This case study concerns a nanobody and its target, a Clan AA aspartic protease from Candidatus Bathyarchaeota archaeon. Residues are numbered sequentially along each chain shown.

Target sequence: MAVRVKLRILVKDLEKLCETVALVNSGFETTTPQLLIPRRLAEELAIWPGMLPEAKIVAYGTAGGVVKNYLIPNIVEVSIVEEDVQSKCIADLVISEIEEEVLISDKLTGKLGIVLEDVGEGLYSLKMIQTERLEAPIHHNTGKINTIKVRTKQVMNVLCPRLR
Starting nanobody: QVQLVESGGGLVQAGGTLKLSCAASGSLSIFNQLAWYRQAPGKQRELVASITSRGRTDYADSVKGRFTISKDNAENTLYLRMNSLKPEDTAVYYCKAVLLLNLKFQKYWGQGTQVTVSS

This is the structural model for those sequences.
């Protein structure tokens, strides 16, 4: 089980906005805040394919060995989709040919203010100007474990809003 | 350097039709996104319609169902067909092209074409 959060991904220069669920991947260590996405989501964001001969291919270590991904610096703005949350961060985009989930690097996790409370239960909190918090999710007490349960919200959906 | 030139604007009565063109000095196929924007007097420039390199289109709610964006890669021309025009569509219309180059988005704008819809 792992912590997953709902993100809003904005490509400002294209005015393309997408909401998706991302895995807070402990041990995804990078020197910059990075968001790793599957190629299909990069296609939805109009970044793939196109003229990407200038994209950098970077080797990443995983539990299964070294893989190579496309790195595009500083082209997305990432924010948490939660009530009363204003945390956001400019991030590098990493495009994976093999990964099926959206992954958040440790540096991006920190920049978004995400604190892991109980990874086995999928529980997290957000550091922010005013809130609080940290409430035990109601869904946690009802036995719904496989979703993000920070608050009373549960079900995640992947939307890529057009124009906005 | 890419140059974009809009044409096809003019004066039209409400309910009428116009077709805008945006001629590019180079290939349209290289761009990640092509778009039409408009700016009405006293308002900020707003996105009207966009089309991606793969042909996916998106429209502002205010024009959905009335406007159609398309491109012709052989003629290096982007189009906006505007049907059922309303006085609220009066604006300067701009063509925009966006290319991811050297790990950064490069943006190119045309000079605009005036569309005036009389009531």

The structures here are models, and every verdict on binding comes from a computed score of the modelled interface, not from a measurement.

The first variant carries three substitutions: Q33F in CDR1, D58Y in CDR2 and F105W in CDR3. Its predicted affinity falls sharply, so the starting design remains the best design so far. In that design Q33 hydrogen-bonds through its side chain to the backbone of the target's L14 and also rests against L14. D58 forms a salt bridge with the target's K16, and F105 sits among V11, D13, L14 and I75. The variant's model gives no reliable placement, so its new contacts are unknown. Losing the charge of D58 and the polar group of Q33 may both hurt, but this variant cannot separate the three changes.

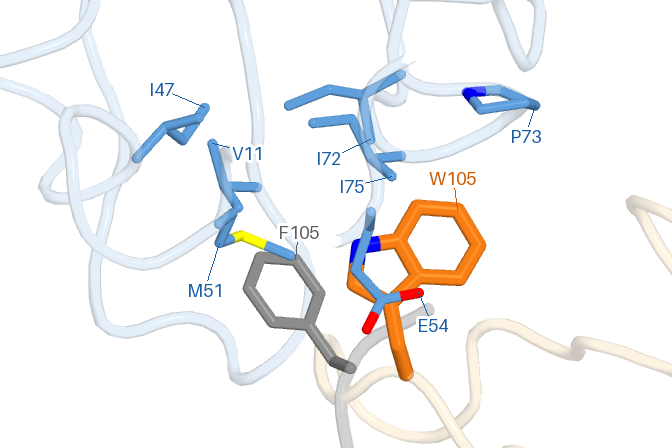
F105W in close-up, with the old side chain in gray, the new one in orange and the target's V11, I47, M51, E54, I72, P73 and I75 in blue. The close-ups each come from a single predicted structure, whose polar contacts are dashed; only those that persist from model to model count as bonds in the text.

The next variant combines T52S and R56I, both in CDR2, with L101V in CDR3. It is more likely to bind, by the model, and becomes the best design so far. R56 had a salt bridge with the target's E44 but also sat close to K16, which has the same charge. I56 gives up both and lies against E44. S52 keeps the contact with A46, while V101 only grazes E54, where L101 had a fuller contact. The binder's N32 also gains a hydrogen bond to the backbone of I47. Relief from the repulsion with K16 is a plausible source of the gain, though the three substitutions are not separated.

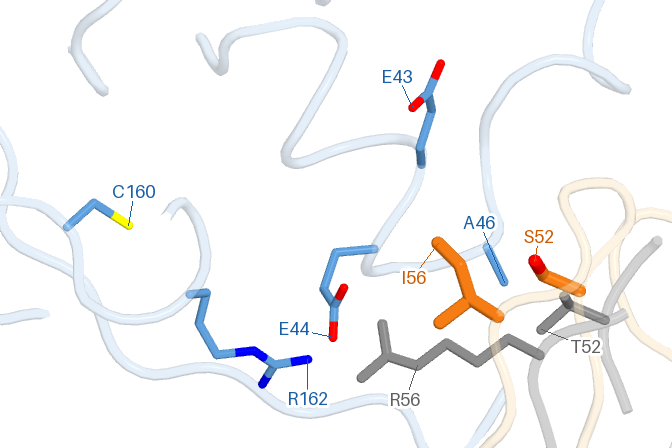
R56I and T52S, shown with the target's E43, E44, A46, C160 and R162.

Another variant brings together N32A in CDR1 with V101I and L103N in CDR3. It is computed to be far less favorable, and the best design so far is kept. There, the side chain of N32 hydrogen-bonds to the backbone of the target's I47, and L103 packs against E54, A55 and P73. The variant has no dependable pose to compare. Alanine cannot make a side-chain hydrogen bond, and asparagine is a polar replacement for a greasy leucine, so either could contribute to the loss.

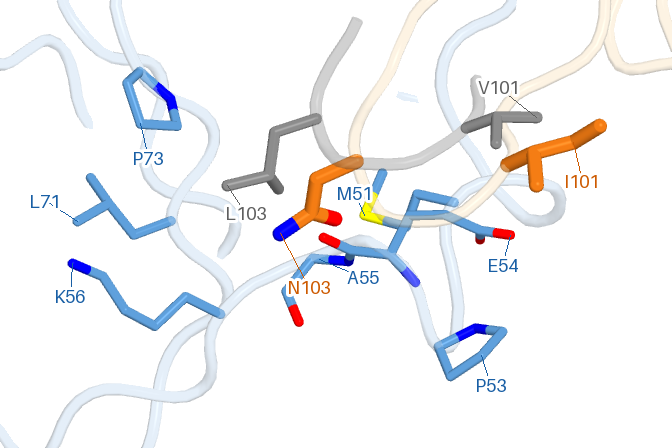
L103N and V101I, laid onto the earlier design's pose, with the target's M51, P53, E54, A55, K56, L71 and P73.

I56R in CDR2 is now tried with V98T and K107D, both in CDR3. The variant is predicted to bind much more weakly and is not carried forward. Before the change, I56 lies against the target's E44, V98 against L14, and K107 forms a salt bridge with D13. Where these residues go afterwards cannot be read from the model. K107D would replace an attraction to D13 with a repulsion between two negative charges, which probably counts against it, but the shares of the three changes remain unknown.

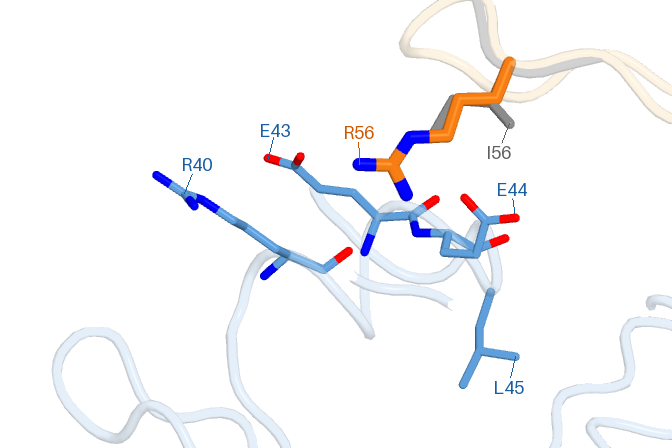
I56R, laid onto the earlier design's pose, with the target's R40, E43, E44 and L45.

The following variant pairs S53T in CDR2 with N102W and L103G in CDR3. It is less likely to bind, by the model, a plain loss rather than a large one, and the best design so far stands. T53 settles against the target's P49, which S53 only brushed along with W48. W102 touches E54 no more firmly than N102 did, despite its size. G103 loses the packing of L103 on E54, A55 and P73 and keeps only faint contact with I72, P73 and I75. The missing leucine side chain is a likely contributor, though not an isolated one.

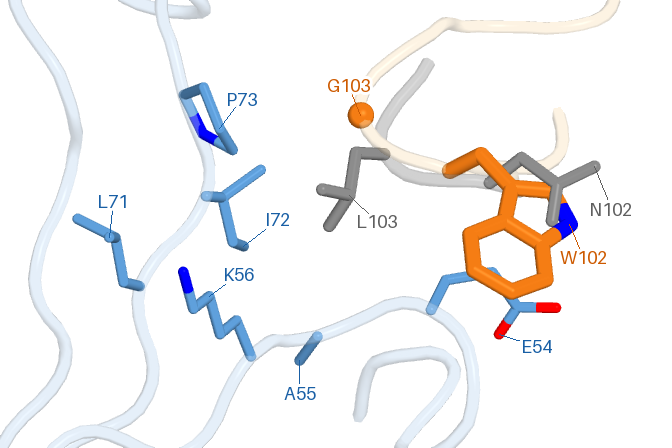
L103G and N102W, with the target's E54, A55, K56, L71, I72 and P73.

F105L, in CDR3, is tested alone. The substitution is predicted to weaken binding greatly, so F105 stays. The phenylalanine packs on the target's V11, D13, L14 and I75, whereas the leucine variant yields no trustworthy pose. Leucine is still hydrophobic, so greasiness by itself seems not to be enough here; the size or flatness of the aromatic ring probably matters.

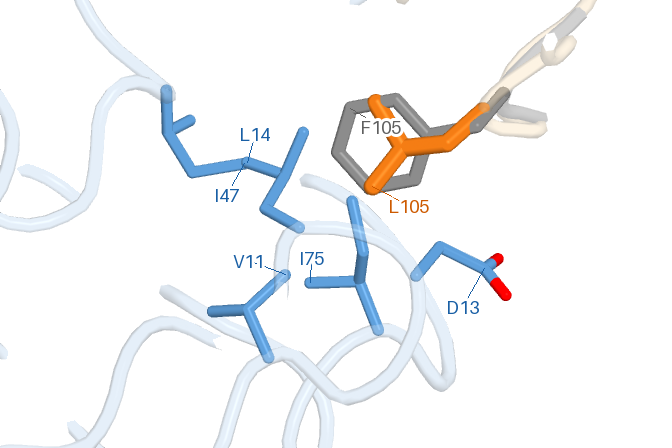
F105L, with the target's V11, D13, L14, I47 and I75.

N32D, in CDR1, is another single substitution. It brings a large predicted loss, and the best design so far is unchanged. The side chain of N32 hydrogen-bonds to the backbone of the target's I47; with aspartate, the model no longer settles on a confident arrangement. The two side chains are nearly the same size, so the change from a neutral amide to a negative charge is the likelier problem.

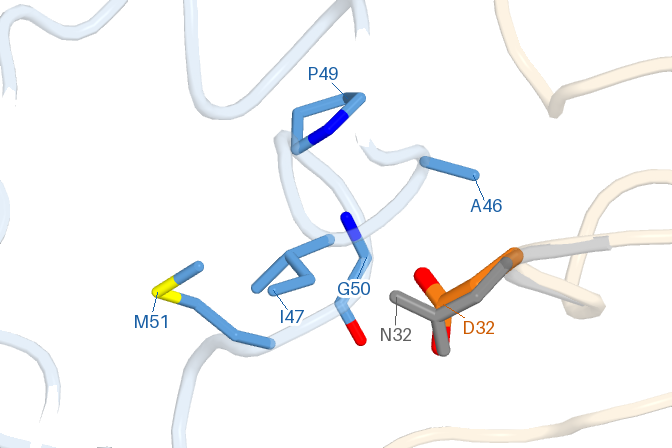
N32D, laid onto the earlier design's pose, with the target's A46, I47, P49, G50 and M51.

The next variant is F105P, at the CDR3 position where leucine was tried. Predicted affinity again falls steeply, and phenylalanine is retained. The contacts at stake are the same: the target's V11, D13, L14 and I75. No secure pose shows what proline would touch. Like leucine, proline lacks an aromatic ring, which fits the idea that this site needs one.

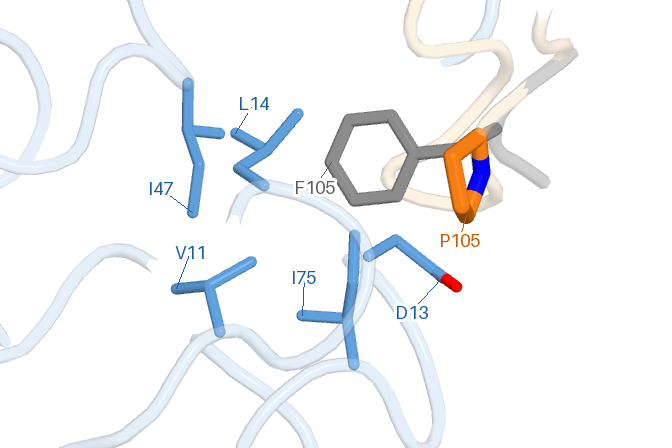
F105P, laid onto the earlier design's pose, with the target's V11, D13, L14, I47 and I75.

N32K in CDR1, D58T in CDR2 and L103I in CDR3 are then made together. The result is computed to be far less favorable than the best design so far, which stays in place. The substitutions affect the hydrogen bond from N32 to the backbone of the target's I47, the salt bridge between D58 and K16, and the packing of L103 on E54, A55 and P73. The modelled complex is too uncertain to show replacements. Threonine has no charge to pair with K16, which may be part of the cost, but nothing here isolates it.

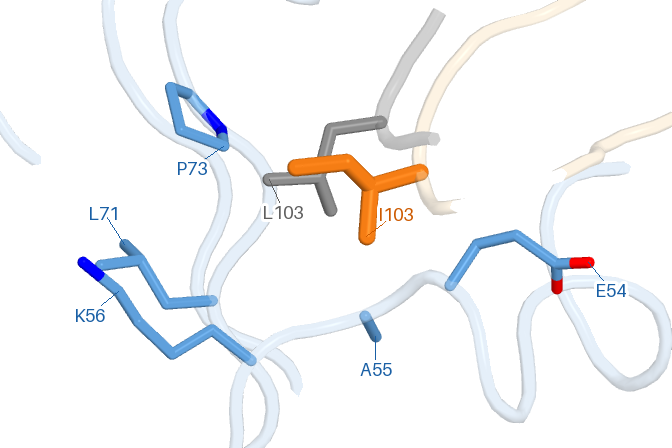
L103I, laid onto the earlier design's pose, with the target's E54, A55, K56, L71 and P73.

Another three-part variant has I56A in CDR2, with L99Q and L103K in CDR3. It is much less likely to bind, by the model, and is set aside. I56 had been packing on the target's E44 and L103 on E54, A55 and P73, while L99 had no steady contact with the target. No confident placement is available for the new side chains. Alanine is much smaller than isoleucine, and lysine puts a charge where leucine was greasy; either may matter, and the combination does not say which.

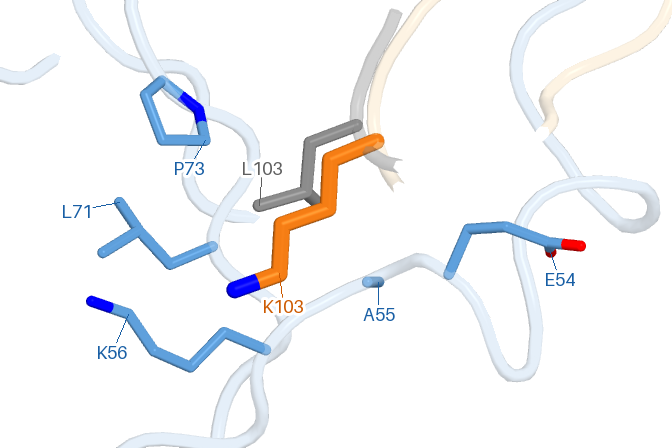
L103K, laid onto the earlier design's pose, with the target's E54, A55, K56, L71 and P73.

L103I now appears without companions. It is predicted to weaken binding, plainly but not drastically, and L103 is kept. Isoleucine packs on the target's K56 and P73, while leucine packs on E54, A55 and P73. The two side chains are equally large and similarly greasy, so the difference probably lies in their shape. The earlier trio with N32K and D58T fell much further, which suggests that L103I was not its only burden.

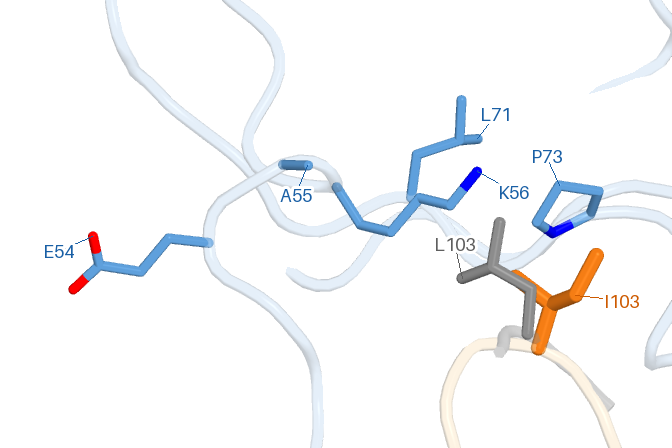
L103I, with the target's E54, A55, K56, L71 and P73.

Q33F, one of the three changes in the first variant, is next tested alone in CDR1. Its predicted loss is large, and the best design so far is not replaced. Q33 both hydrogen-bonds to the backbone of the target's L14 and packs on that residue. Phenylalanine could offer packing but no side-chain hydrogen bond, which may be why the model finds no confident pose. Q33F alone is thus enough for a severe predicted loss, leaving the parts played by D58Y and F105W in the first variant open.

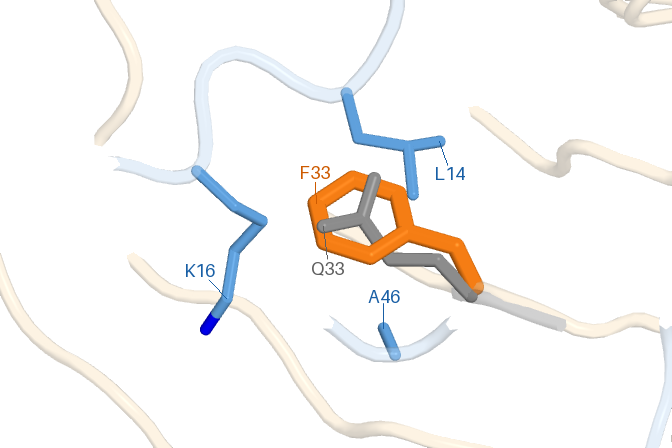
Q33F, with the target's L14, K16 and A46.

L99Q, in CDR3, is also tried by itself. The substitution is predicted to strengthen binding, and Q99 enters the best design so far. Neither L99 nor Q99 makes a steady contact with the target, so any benefit is indirect. Nearby, the binder's L100 now packs on E54, and the backbone of L103 gains a hydrogen bond to E54, while L103 loses its packing on A55. A polar side chain may simply suit a position that the target does not cover. The earlier failure alongside I56A and L103K therefore probably owes more to those partners, or to the combination.

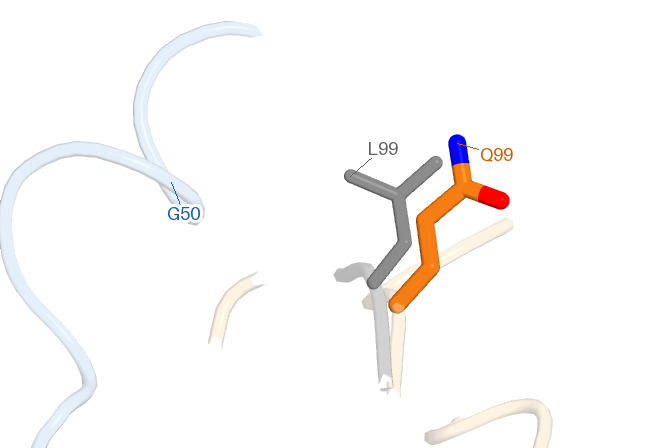
L99Q, with the target's G50.

In CDR2, the single substitution I56S follows. It is computed to be strongly unfavorable, so I56 remains. The isoleucine packs on the target's E43 and E44, probably through the carbon-rich parts of those side chains; the serine variant has no reliable pose. Serine is smaller and more polar, and the loss of greasy bulk is the simplest explanation.

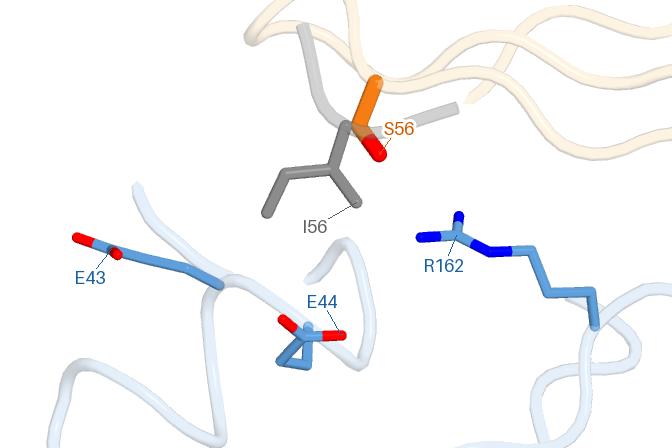
I56S, with the target's E43, E44 and R162.

R54N changes another CDR2 residue. Predicted affinity drops sharply, and R54 is retained. The arginine packs on the target's E43, W48 and P49 and forms a salt bridge with E43. Here the model does show the replacement: the side chain of N54 hydrogen-bonds to the backbone of E43 and W48. N32 also exchanges its hydrogen bonds to the backbones of A46 and I47 for one to G50, and packs on M51 instead of G50, while L47 gains packing on L163. The new hydrogen bonds evidently do not make up for what is lost, perhaps chiefly the charge pairing with E43.

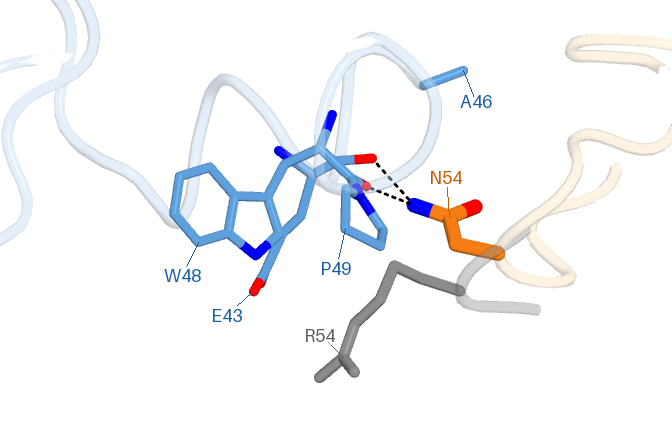
R54N, with the target's E43, A46, W48 and P49.

V98A, in CDR3, trims a side chain that packs on the target's L14. The variant is more likely to bind, by the model, and becomes the best design so far. A98 only skims L14, and the whole pose shifts. L47 and D58 gain packing on L163, but K64 comes close to the like-charged R162. Y37 loses a hydrogen bond to E15, N32 its packing on G50, and I56 its packing on E43. With gains and losses so mixed, the contacts do not clearly explain the improvement.

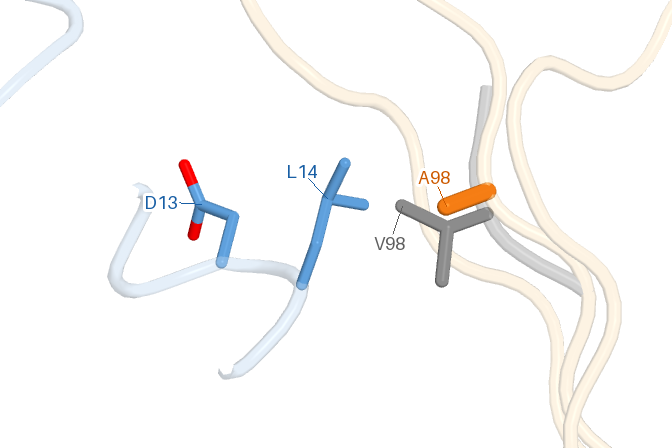
V98A, with the target's D13 and L14.

The overall best design is this last one, carrying T52S, R56I, V98A, L99Q and L101V. It is predicted to bind far better than the starting nanobody.

Final nanobody: QVQLVESGGGLVQAGGTLKLSCAASGSLSIFNQLAWYRQAPGKQRELVASISSRGITDYADSVKGRFTISKDNAENTLYLRMNSLKPEDTAVYYCKAAQLVNLKFQKYWGQGTQVTVSS

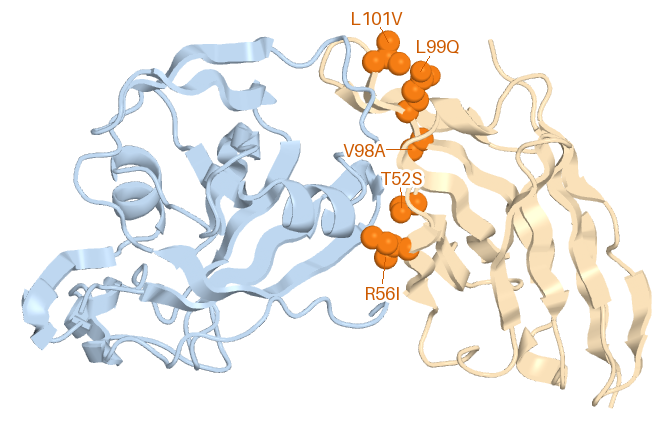
The whole final complex, with the target in pale blue, the binder in pale orange and the side chains that differ from the start as orange spheres.

What the predictions favor for this target is a binder that combines precise polar contacts with a few well-fitted greasy ones. In CDR1, they favor neutral, hydrogen-bonding side chains: N32 for the backbone of A46 and I47, and Q33 for the backbone of L14. An acid at 32 or an aromatic ring at 33 is enough for a large predicted loss.

In CDR2, position 54 favors arginine, which can pair with E43; a shorter, neutral asparagine does not suffice. Position 56 favors isoleucine against E44, and serine fares far worse. Arginine and alanine there were tested only alongside other changes. D58 pairs with K16, and both variants that removed its charge fared badly, though always with other substitutions present.

In CDR3, F105 fills a site lined by V11, D13, L14 and I75, where neither leucine nor proline is an adequate substitute; tryptophan remains unresolved. L103 is favored over isoleucine near E54, A55 and P73, while glycine, asparagine and lysine appeared only in losing combinations. K107 pairs with D13, so an acid there is best avoided on grounds of charge, although it was never tested alone. Small alanine at 98 and polar glutamine at 99 are both favored, a reminder that more contact is not always better. S52 and V101 belong to the best design, but their separate effects are unknown.